Scientist: The target is the Calx-beta domain of human adhesion G-protein coupled receptor V1, and the binder is an antibody Fv with a heavy chain (HC) and a light chain (LC), each numbered sequentially.
Target sequence: VIIIEASDDPYGLFGFQITKLIVEEPEFNSVKVNLPIIRNSGTLGNVTVQWVATINGQLATGDLRVVSGNVTFAPGETIQTLLLEVLADDVPEIEEVIQVQLT
Starting Fv, the first parent: VH: QVQLVQSGAEVKKPGSSVKVSCKASGGTLSNFGVSWVRQAPGQGLEWMGGIILVFDKANYAQKFQGRVTITADESTSTAYMELSSLRSEDTAVYYCARDVPTPVTEERYQYLGLDIWGQGTTVTVSS VL: QSALTQPASVSASPGQSITISCTGTSSDIGKYNSVSWYQQHPGKAPKLLIFDVKKRASGVSHRFSGSKSGNTASLTISGLQAEDEADYYCSSNTSGGRRVFGTGTKVTVL

Folding the sequences together gives this model.
């Protein structure tokens, strides 16, 4: 079982729609998970928010296909999504908490 | 700016089928869903069904089960709705709209709202 | 799958506040926190106003607010203005990844 804990940006300009998600670790391959991100203010121009995923302060390499990136809102968009791909683990019995932080 | 552009108006005879397309421009539909919503003249909005593009999974309102088929081509950011066995009461404006899925990992699909709407496609069914 | 129940019409004078109810069941509004509201002017496509019960969409005035209690969601329009004259629809998730709309409310500004 993997627990995804999602945290808003430090300035409150963006936020995740849901802050905690429990994911059954896939037996094989991977599973895709969508996390909606809400733009709390401003709708003019393109705006980009960065994100990073960690476990115990270290990048979540080995648990996610991509551990950092950007999400861009077009003019007028209030809602975007972050797609995470959760990988199958060779030792899948331990509960892991992945922190996903907007920066 | 993301827009949904639908195919043009159709005039159809009873018993035939119609297929309406919905293409995103200025952005992609990947990681989103598309819902199809119709509105008969003077009537309210009626959800017909939707599809989540990345999962290629369609769901239909019970009223339309068996008559509607919703598909998508993720590579072209285009969704399609086909309604068969048309009747006069199917005369309506048909909208596509981008639907934002909540976090789903199994059978717990939920949606936030229809945040971008197409211009509508008028389908007229007459003999 | 039954439509969510809304009043057919509501009217008020400019500057007043109105509230539009949207009543469902424990299987839709009562179960999900995914209520959304749409505004539709004549001849136009609907526009998202509110999602996730009370969050405003891009460019939507703070005069619009949403709430939910039990099986009933509400949209409040404060400081009513002429451009608010339109049809309003609520929507909720239902089981099986499905969605339902309300019956619609015509708002008339007197």
């Amino acid at each position: 079982v993997i627990i995804i804990e999602a945290s808003d940006d430090p300035y409150g300009l963006f936020g995740f729609q849901i802050t905690k998600l429990i994911v059954e670790e896939p037996e094989f391959n991977s599973v895709k998970v969508n996390l909606p991100i809400i733009r709390n203010s401003g709708t003019l121009g393109n705006v980009t928010v960065q994100w990073v995923a960690t476990i115990n302060g270290q990048l979540a390499t080995g648990d996610l296909r991509v551990v950092s990136g950007n999400v861009t809102f077009a003019p007028g968009e209030t809602i975007q999504t972050l797609l995470l791909e959760v990988l199958a683990d060779d030792v899948p019995e331990i509960e892991e908490v992945i922190q996903v932080q907007l920066t | 700016q993301v827009q949904l552009v639908q195919s043009g108006a159709e005039v159809k005879k009873p018993g035939s089928s119609v297929k309406v397309s919905c293409k995103a421009s200025g952005g992609t539909l990947s990681n989103f869903g598309v819902s199809w919503v119709r509105q008969a003249p003077g009537q309210g909005l009626e959800w017909m069904g939707g599809i989540i593009l990345v999962f290629d999974k369609a769901n239909y309102a019970q009223k339309f089960q068996g008559r509607v088929t919703i598909t998508a081509d993720e590579s072209t950011s285009t969704a399609y709705m086909e309604l068969s066995s048309l009747r006069s009461e199917d005369t309506a404006v048909y909208y596509c709209a981008r639907d934002v899925p909540t976090p789903v990992t199994e059978e717990r699909y939920q949606y936030l709202g229809l945040d971008i709407w197409g211009q509508g496609t008028t389908v007229t069914v007459s003999s | 799958q039954s439509a969510l129940t809304q009043p057919a019409s509501v009217s008020a004078s400019p500057g007043q506040s109105i509230t539009i109810s949207c009543t469902g069941t424990s299987s839709d509004i009562g179960k999900y926190n995914s209520v959304s509201w749409y505004q539709q002017h004549p001849g136009k496509a609907p526009k998202l106003l509110i999602f996730d019960v009370k969050k405003r969409a891009s460019g939507v005035s703070h005069r619009f607010s949403g709430s939910k209690s039990g099986n009933t969601a509400s949209l409040t329009i404060s400081g009513l203005q002429a451009e608010d004259e339109a049809d309003y629809y609520c929507s909720s998730n239902t089981s099986g990844g499905r969605r339902v709309f309300g019956t619609g409310t015509k708002v008339t500004v007197l």
What does the site look like?

Colleague: It is mostly the faces of β-strands, with loops at the edges. Greasy target residues such as L21, V23, V31, P36, I38, I79 and L83 lie among polar or charged ones: Q17, E24, K32, N34 and E77. No measured binding enters this discussion; the structures and all the effects are computed predictions.

Scientist: Start with HC E106Y in CDR-H3, an acid replaced by a large aromatic. What happens?

Colleague: The mutant is predicted to bind more tightly, so Y106 joins the parent. E106 makes only slight contact with target E24, another acid. Y106 packs against target L21, V23, E24 and V31, while HC P103 loses its contact with target N34. Probably an aromatic ring suits this greasy patch better than a negative charge does.

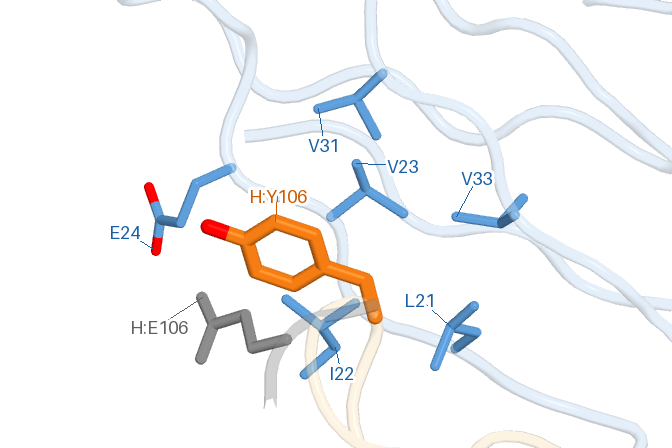
Close-up of HC E106Y, with the old side chain in gray, the new one in orange and target residues including L21, V23, E24 and V31 in blue. The close-ups each come from a single predicted structure, whose polar contacts are dashed; the description keeps to bonds found in a majority of the models.

Scientist: Next is LC A57G in CDR-L2, which removes a methyl group.

Colleague: Computed binding stays about level, and the parent keeps A57. Either residue makes only marginal contact with target T78. Elsewhere, HC V2 gains contact with target E77 and LC S58 gains a hydrogen bond to the backbone of target G76, while HC L112 loses target I79. The position probably matters little because so small a side chain offers the target little.

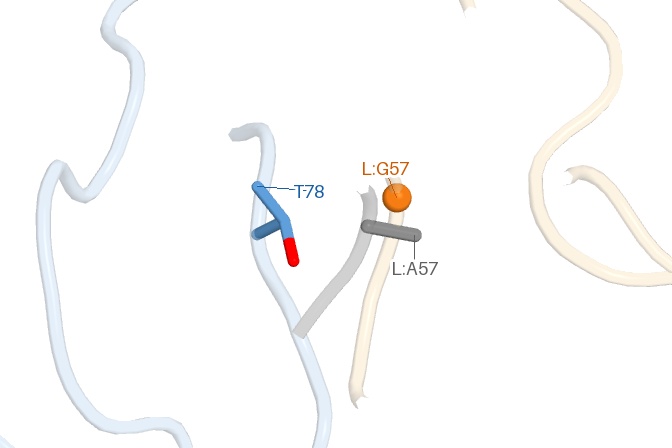
Close-up of LC A57G beside target T78.

Scientist: Then HC P103A, in CDR-H3, trims a proline to a methyl.

Colleague: This mutation is computed to be unfavorable, so P103 stays. P103 packs on target I18 and L21; A103 keeps only I18. HC P101 picks up target N34, but HC T102 loses its contacts with target Q17 and P36, and HC V100 also lets go of P36. The smaller side chain likely covers less of the greasy surface.

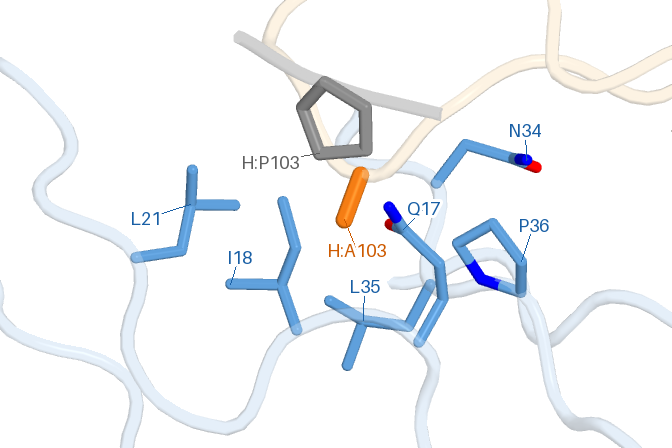
Close-up of HC P103A with target residues including I18, L21, N34 and P36.

Scientist: Back to position 106: HC Y106M keeps a sizeable greasy side chain but drops the ring.

Colleague: The mutant is predicted to bind more weakly, and Y106 remains. M106 holds on to target V31 but loses L21, V23 and E24. Contacts of HC F55 with target K32 and of HC Y109 with target N34 disappear too. Greasiness alone seems insufficient here; the broad aromatic side chain appears to matter.

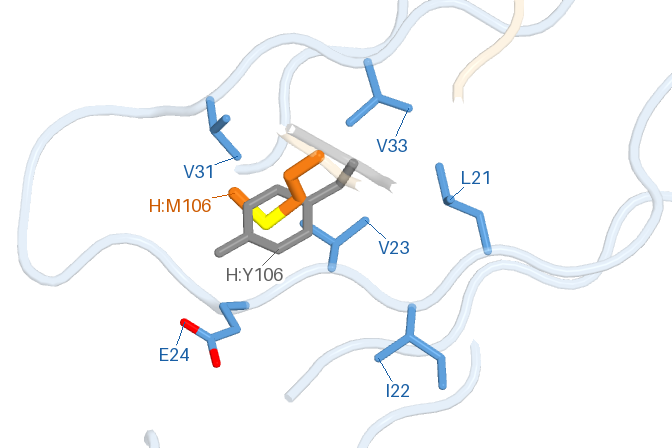
Close-up of HC Y106M with target residues including L21, V23, E24 and V31.

Scientist: And HC P103H, which puts a polar ring where the proline is?

Colleague: It is strongly disfavored by the calculation, and the parent is unchanged. P103 sits against target I18 and L21; for H103 the model gives no placement reliable enough to read contacts from. A plausible reason is that a larger, more polar side chain fits poorly against those greasy residues.

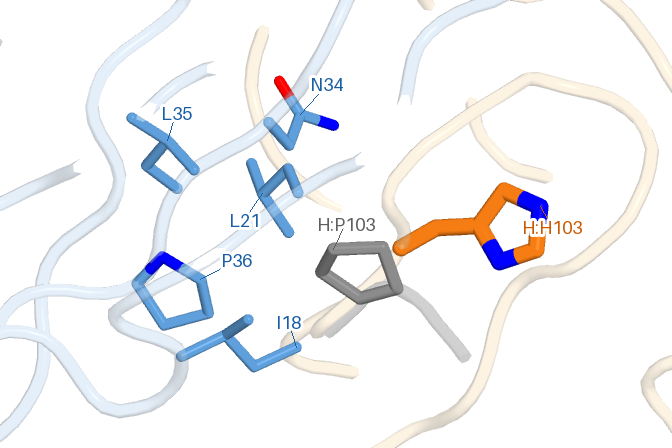
Close-up of HC P103H with target residues including I18, L21 and N34.

Scientist: On the light chain, F51N swaps an aromatic framework residue for a small polar one.

Colleague: Computed binding goes down, so F51 is kept. F51 packs on target I38, T78 and I79, whereas N51 retains only a faint touch on I79. Asparagine is smaller and polar, which probably leaves the two isoleucines poorly covered.

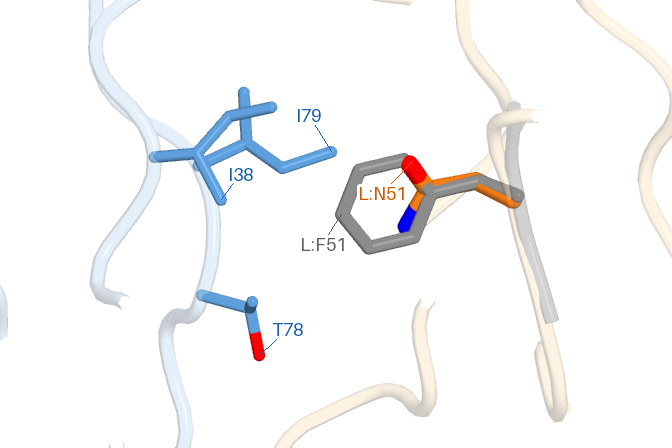
Close-up of LC F51N with target I38, T78 and I79.

Scientist: HC L112D places an acid in CDR-H3 instead of a leucine.

Colleague: The mutant is predicted to bind far more weakly, and L112 stays. L112 packs on target Q17, P36 and I79. With D112 the predicted pose is too uncertain to say what replaces those contacts. A charge facing a largely greasy pocket is the likely problem.

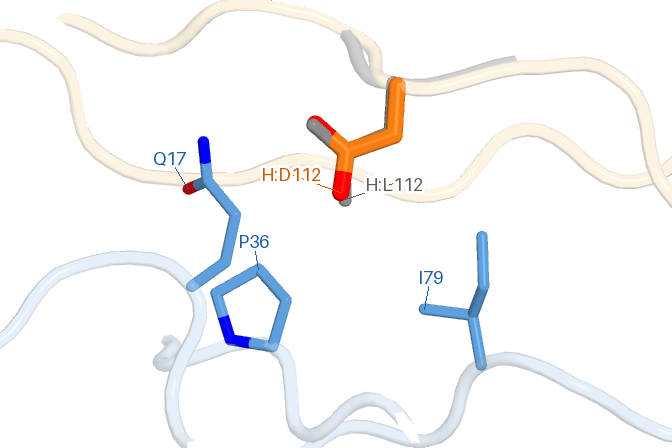
Close-up of HC L112D, the mutant laid onto the earlier design's pose, with target Q17, P36 and I79.

Scientist: HC N31D, in CDR-H1, changes little in size but adds a negative charge.

Colleague: The calculation disfavors it by a large margin, so the parent retains N31. That asparagine packs on target L83; the D31 model cannot be trusted to show any contact. Since the two side chains are close in size, the added charge beside a leucine is the likelier culprit.

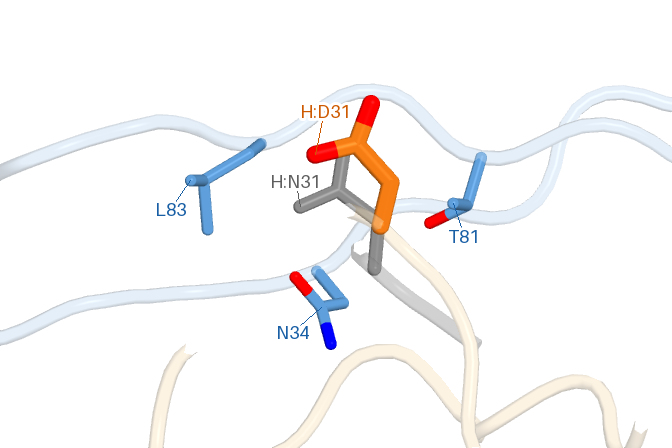
Close-up of HC N31D with target N34, T81 and L83.

Scientist: What about HC Y109L in CDR-H3, giving up a ring and a hydroxyl?

Colleague: It is computed to be unfavorable, and Y109 remains. Y109 packs on target N34 and its side chain hydrogen-bonds to that residue's backbone. L109 has no lasting contact with the target. Leucine cannot make a side-chain hydrogen bond, which may explain part of the loss.

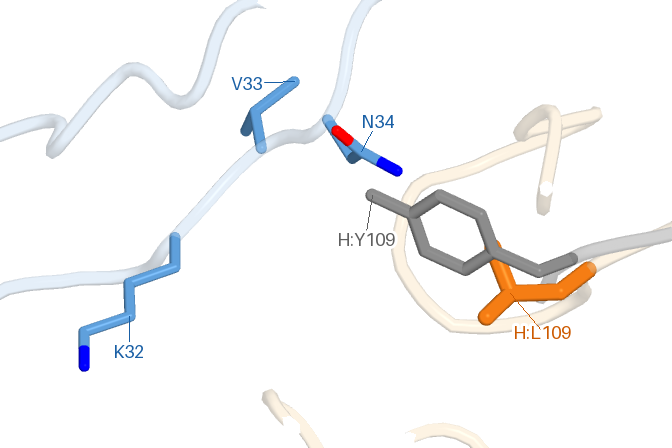
Close-up of HC Y109L with target K32, V33 and N34.

Scientist: LC K55R, in CDR-L2, exchanges one positive charge for another.

Colleague: This one is favored by the calculation, and R55 enters the parent alongside HC Y106. The contacts do not explain why: K55 and R55 both pack on target I38, and no other change is seen. Arginine's larger, flatter end group might cover the isoleucine better, but that is only a guess.

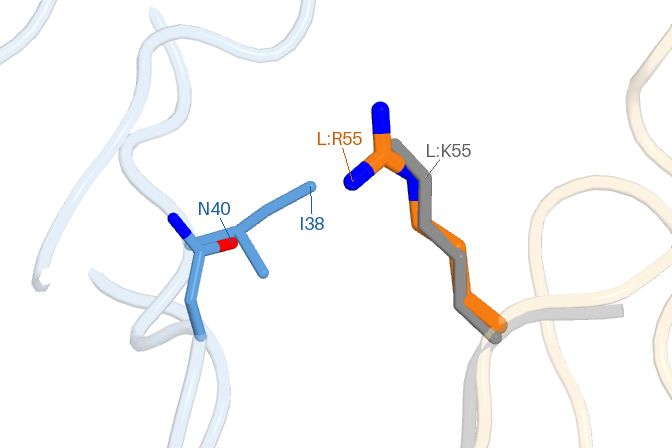
Close-up of LC K55R with target I38 and N40.

Scientist: The same exchange in reverse, then: HC R98K in CDR-H3.

Colleague: The mutant is predicted to bind much more weakly, so R98 stays. Oddly, K98 keeps the salt bridge with target E77 and even adds a hydrogen bond to the backbone of target I79. The losses lie elsewhere: HC V54 from target L83, HC F55 from K32 and LC S58 from G76. Charge alone evidently does not satisfy this position, though the contacts don't fully say why.

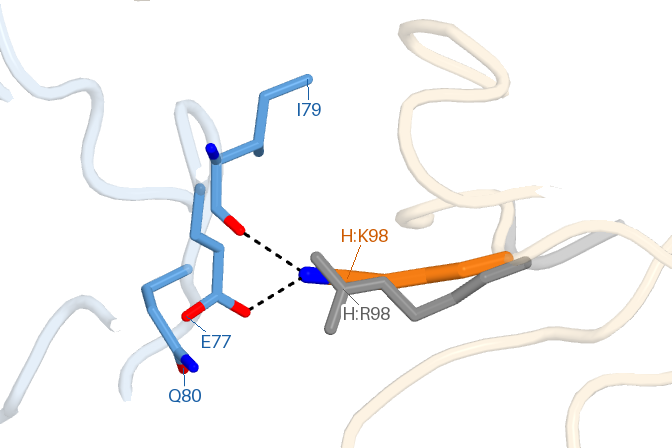
Close-up of HC R98K with target E77, I79 and Q80.

Scientist: HC V54F, in CDR-H2, enlarges a greasy side chain.

Colleague: There is no real change in computed binding, and the parent keeps V54. V54 packs on target L83; F54 does too and adds N34, but HC F55 loses K32. The gain and the loss may roughly cancel.

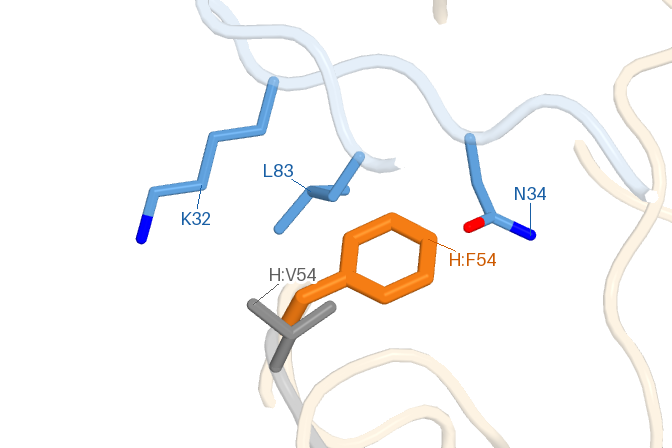
Close-up of HC V54F with target K32, N34 and L83.

Scientist: Position 109 again, with HC Y109T: small, but still carrying a hydroxyl.

Colleague: Computed binding goes down sharply, and Y109 remains. T109 finds no lasting target contact, so both the packing on target N34 and the hydrogen bond to its backbone vanish. HC T102 also loses Q17 and P36, and HC Y106 loses L21, though HC P103 gains P36. A hydroxyl on a short side chain is apparently no substitute for tyrosine's size.

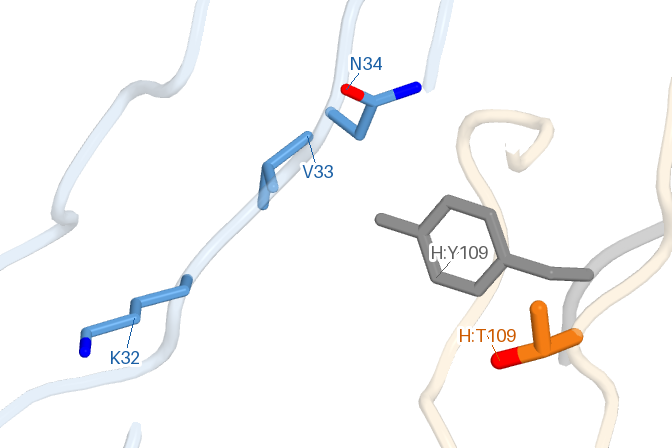
Close-up of HC Y109T with target K32, V33 and N34.

Scientist: HC R98E reverses the charge at position 98.

Colleague: It is predicted to bind far more weakly, so the parent keeps R98. R98 forms a salt bridge with target E77; E98 has no dependable modelled position. Two acids facing each other should repel, which fits the result.

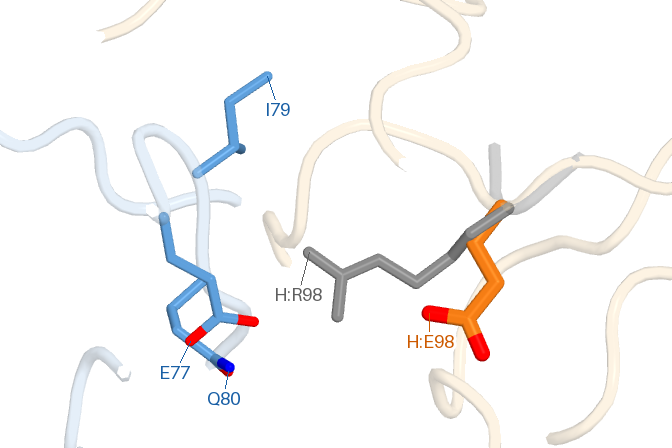
Close-up of HC R98E, the mutant laid onto the earlier design's pose, with target E77, I79 and Q80.

Scientist: HC L112W keeps position 112 greasy but makes it much bulkier.

Colleague: The calculation disfavors this strongly too, and L112 stays. The parent's contacts with target Q17, P36 and I79 cannot be traced in the mutant, whose pose is unreliable. Tryptophan may simply be too large for the space leucine fills.

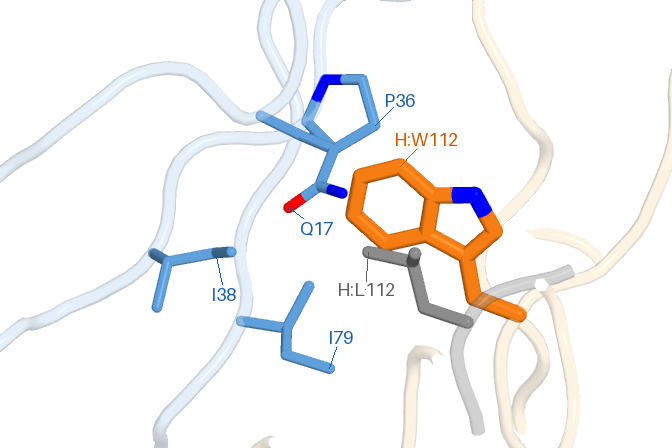
Close-up of HC L112W with target Q17, P36, I38 and I79.

Scientist: And HC P103A once more, now with LC R55 in the parent?

Colleague: The mutant is computed to be highly unfavorable, and P103 is retained. A103 loses target I18 and L21, keeping just a slight touch on N34, while HC Y106 lets go of L21, V23 and E24. As before, the small side chain probably covers too little, and here the neighboring tyrosine's contacts fade as well.

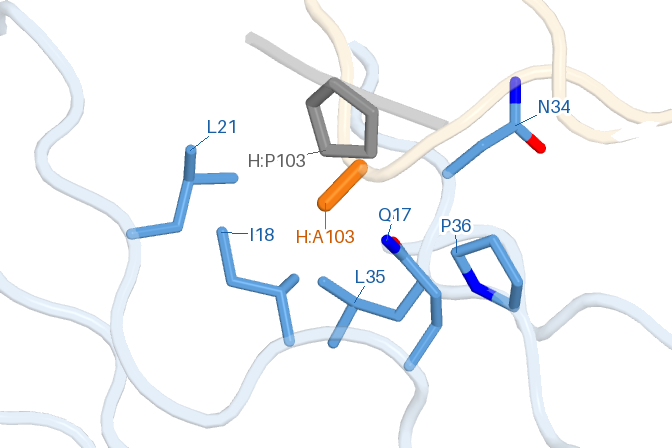
Close-up of HC P103A, in the parent carrying LC R55, with target residues including I18, L21 and N34.

Scientist: So which design stands as the overall best?

Colleague: The parent carrying HC E106Y and LC K55R. It is predicted to bind far more tightly than the starting Fv, with moderate confidence in its modelled interface.
Final Fv: VH: QVQLVQSGAEVKKPGSSVKVSCKASGGTLSNFGVSWVRQAPGQGLEWMGGIILVFDKANYAQKFQGRVTITADESTSTAYMELSSLRSEDTAVYYCARDVPTPVTYERYQYLGLDIWGQGTTVTVSS VL: QSALTQPASVSASPGQSITISCTGTSSDIGKYNSVSWYQQHPGKAPKLLIFDVKRRASGVSHRFSGSKSGNTASLTISGLQAEDEADYYCSSNTSGGRRVFGTGTKVTVL

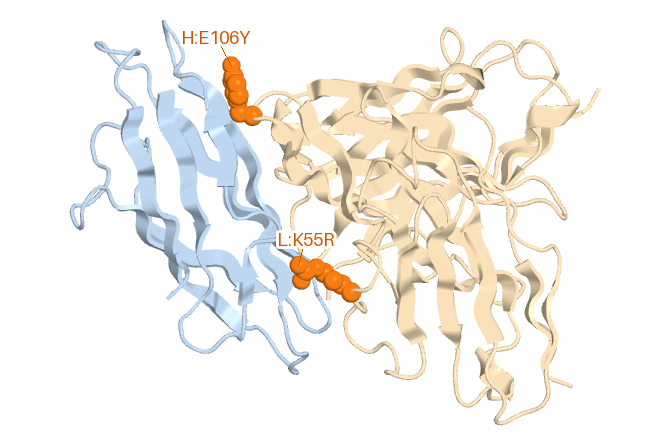
The whole final complex, with the target pale blue, the binder pale orange and the side chains that differ from the start as orange spheres.

Scientist: What does this target want from a binder?

Colleague: The predictions favor a CDR-H3 that matches greasy surface with greasy side chains of the right size. At HC 106 they favor tyrosine over target L21, V23 and V31, ahead of glutamate or methionine. HC 103 wants proline against I18 and L21, not alanine or histidine. HC 112 wants leucine by P36 and I79, with neither a charge nor tryptophan's bulk.

Polar contacts matter as well. HC 98 wants arginine facing E77: glutamate has the wrong charge, and lysine falls short despite keeping the salt bridge. HC 109 wants tyrosine at N34, since neither leucine nor threonine replaces it. HC N31, near L83, should not become an acid.

On the light chain, F51 is favored over asparagine against I38, T78 and I79, and arginine over lysine at 55, for reasons that stay unclear. LC 57 and HC 54 tolerate the single changes tried, so they look like less sensitive positions. All of this remains a set of predictions until binding is measured.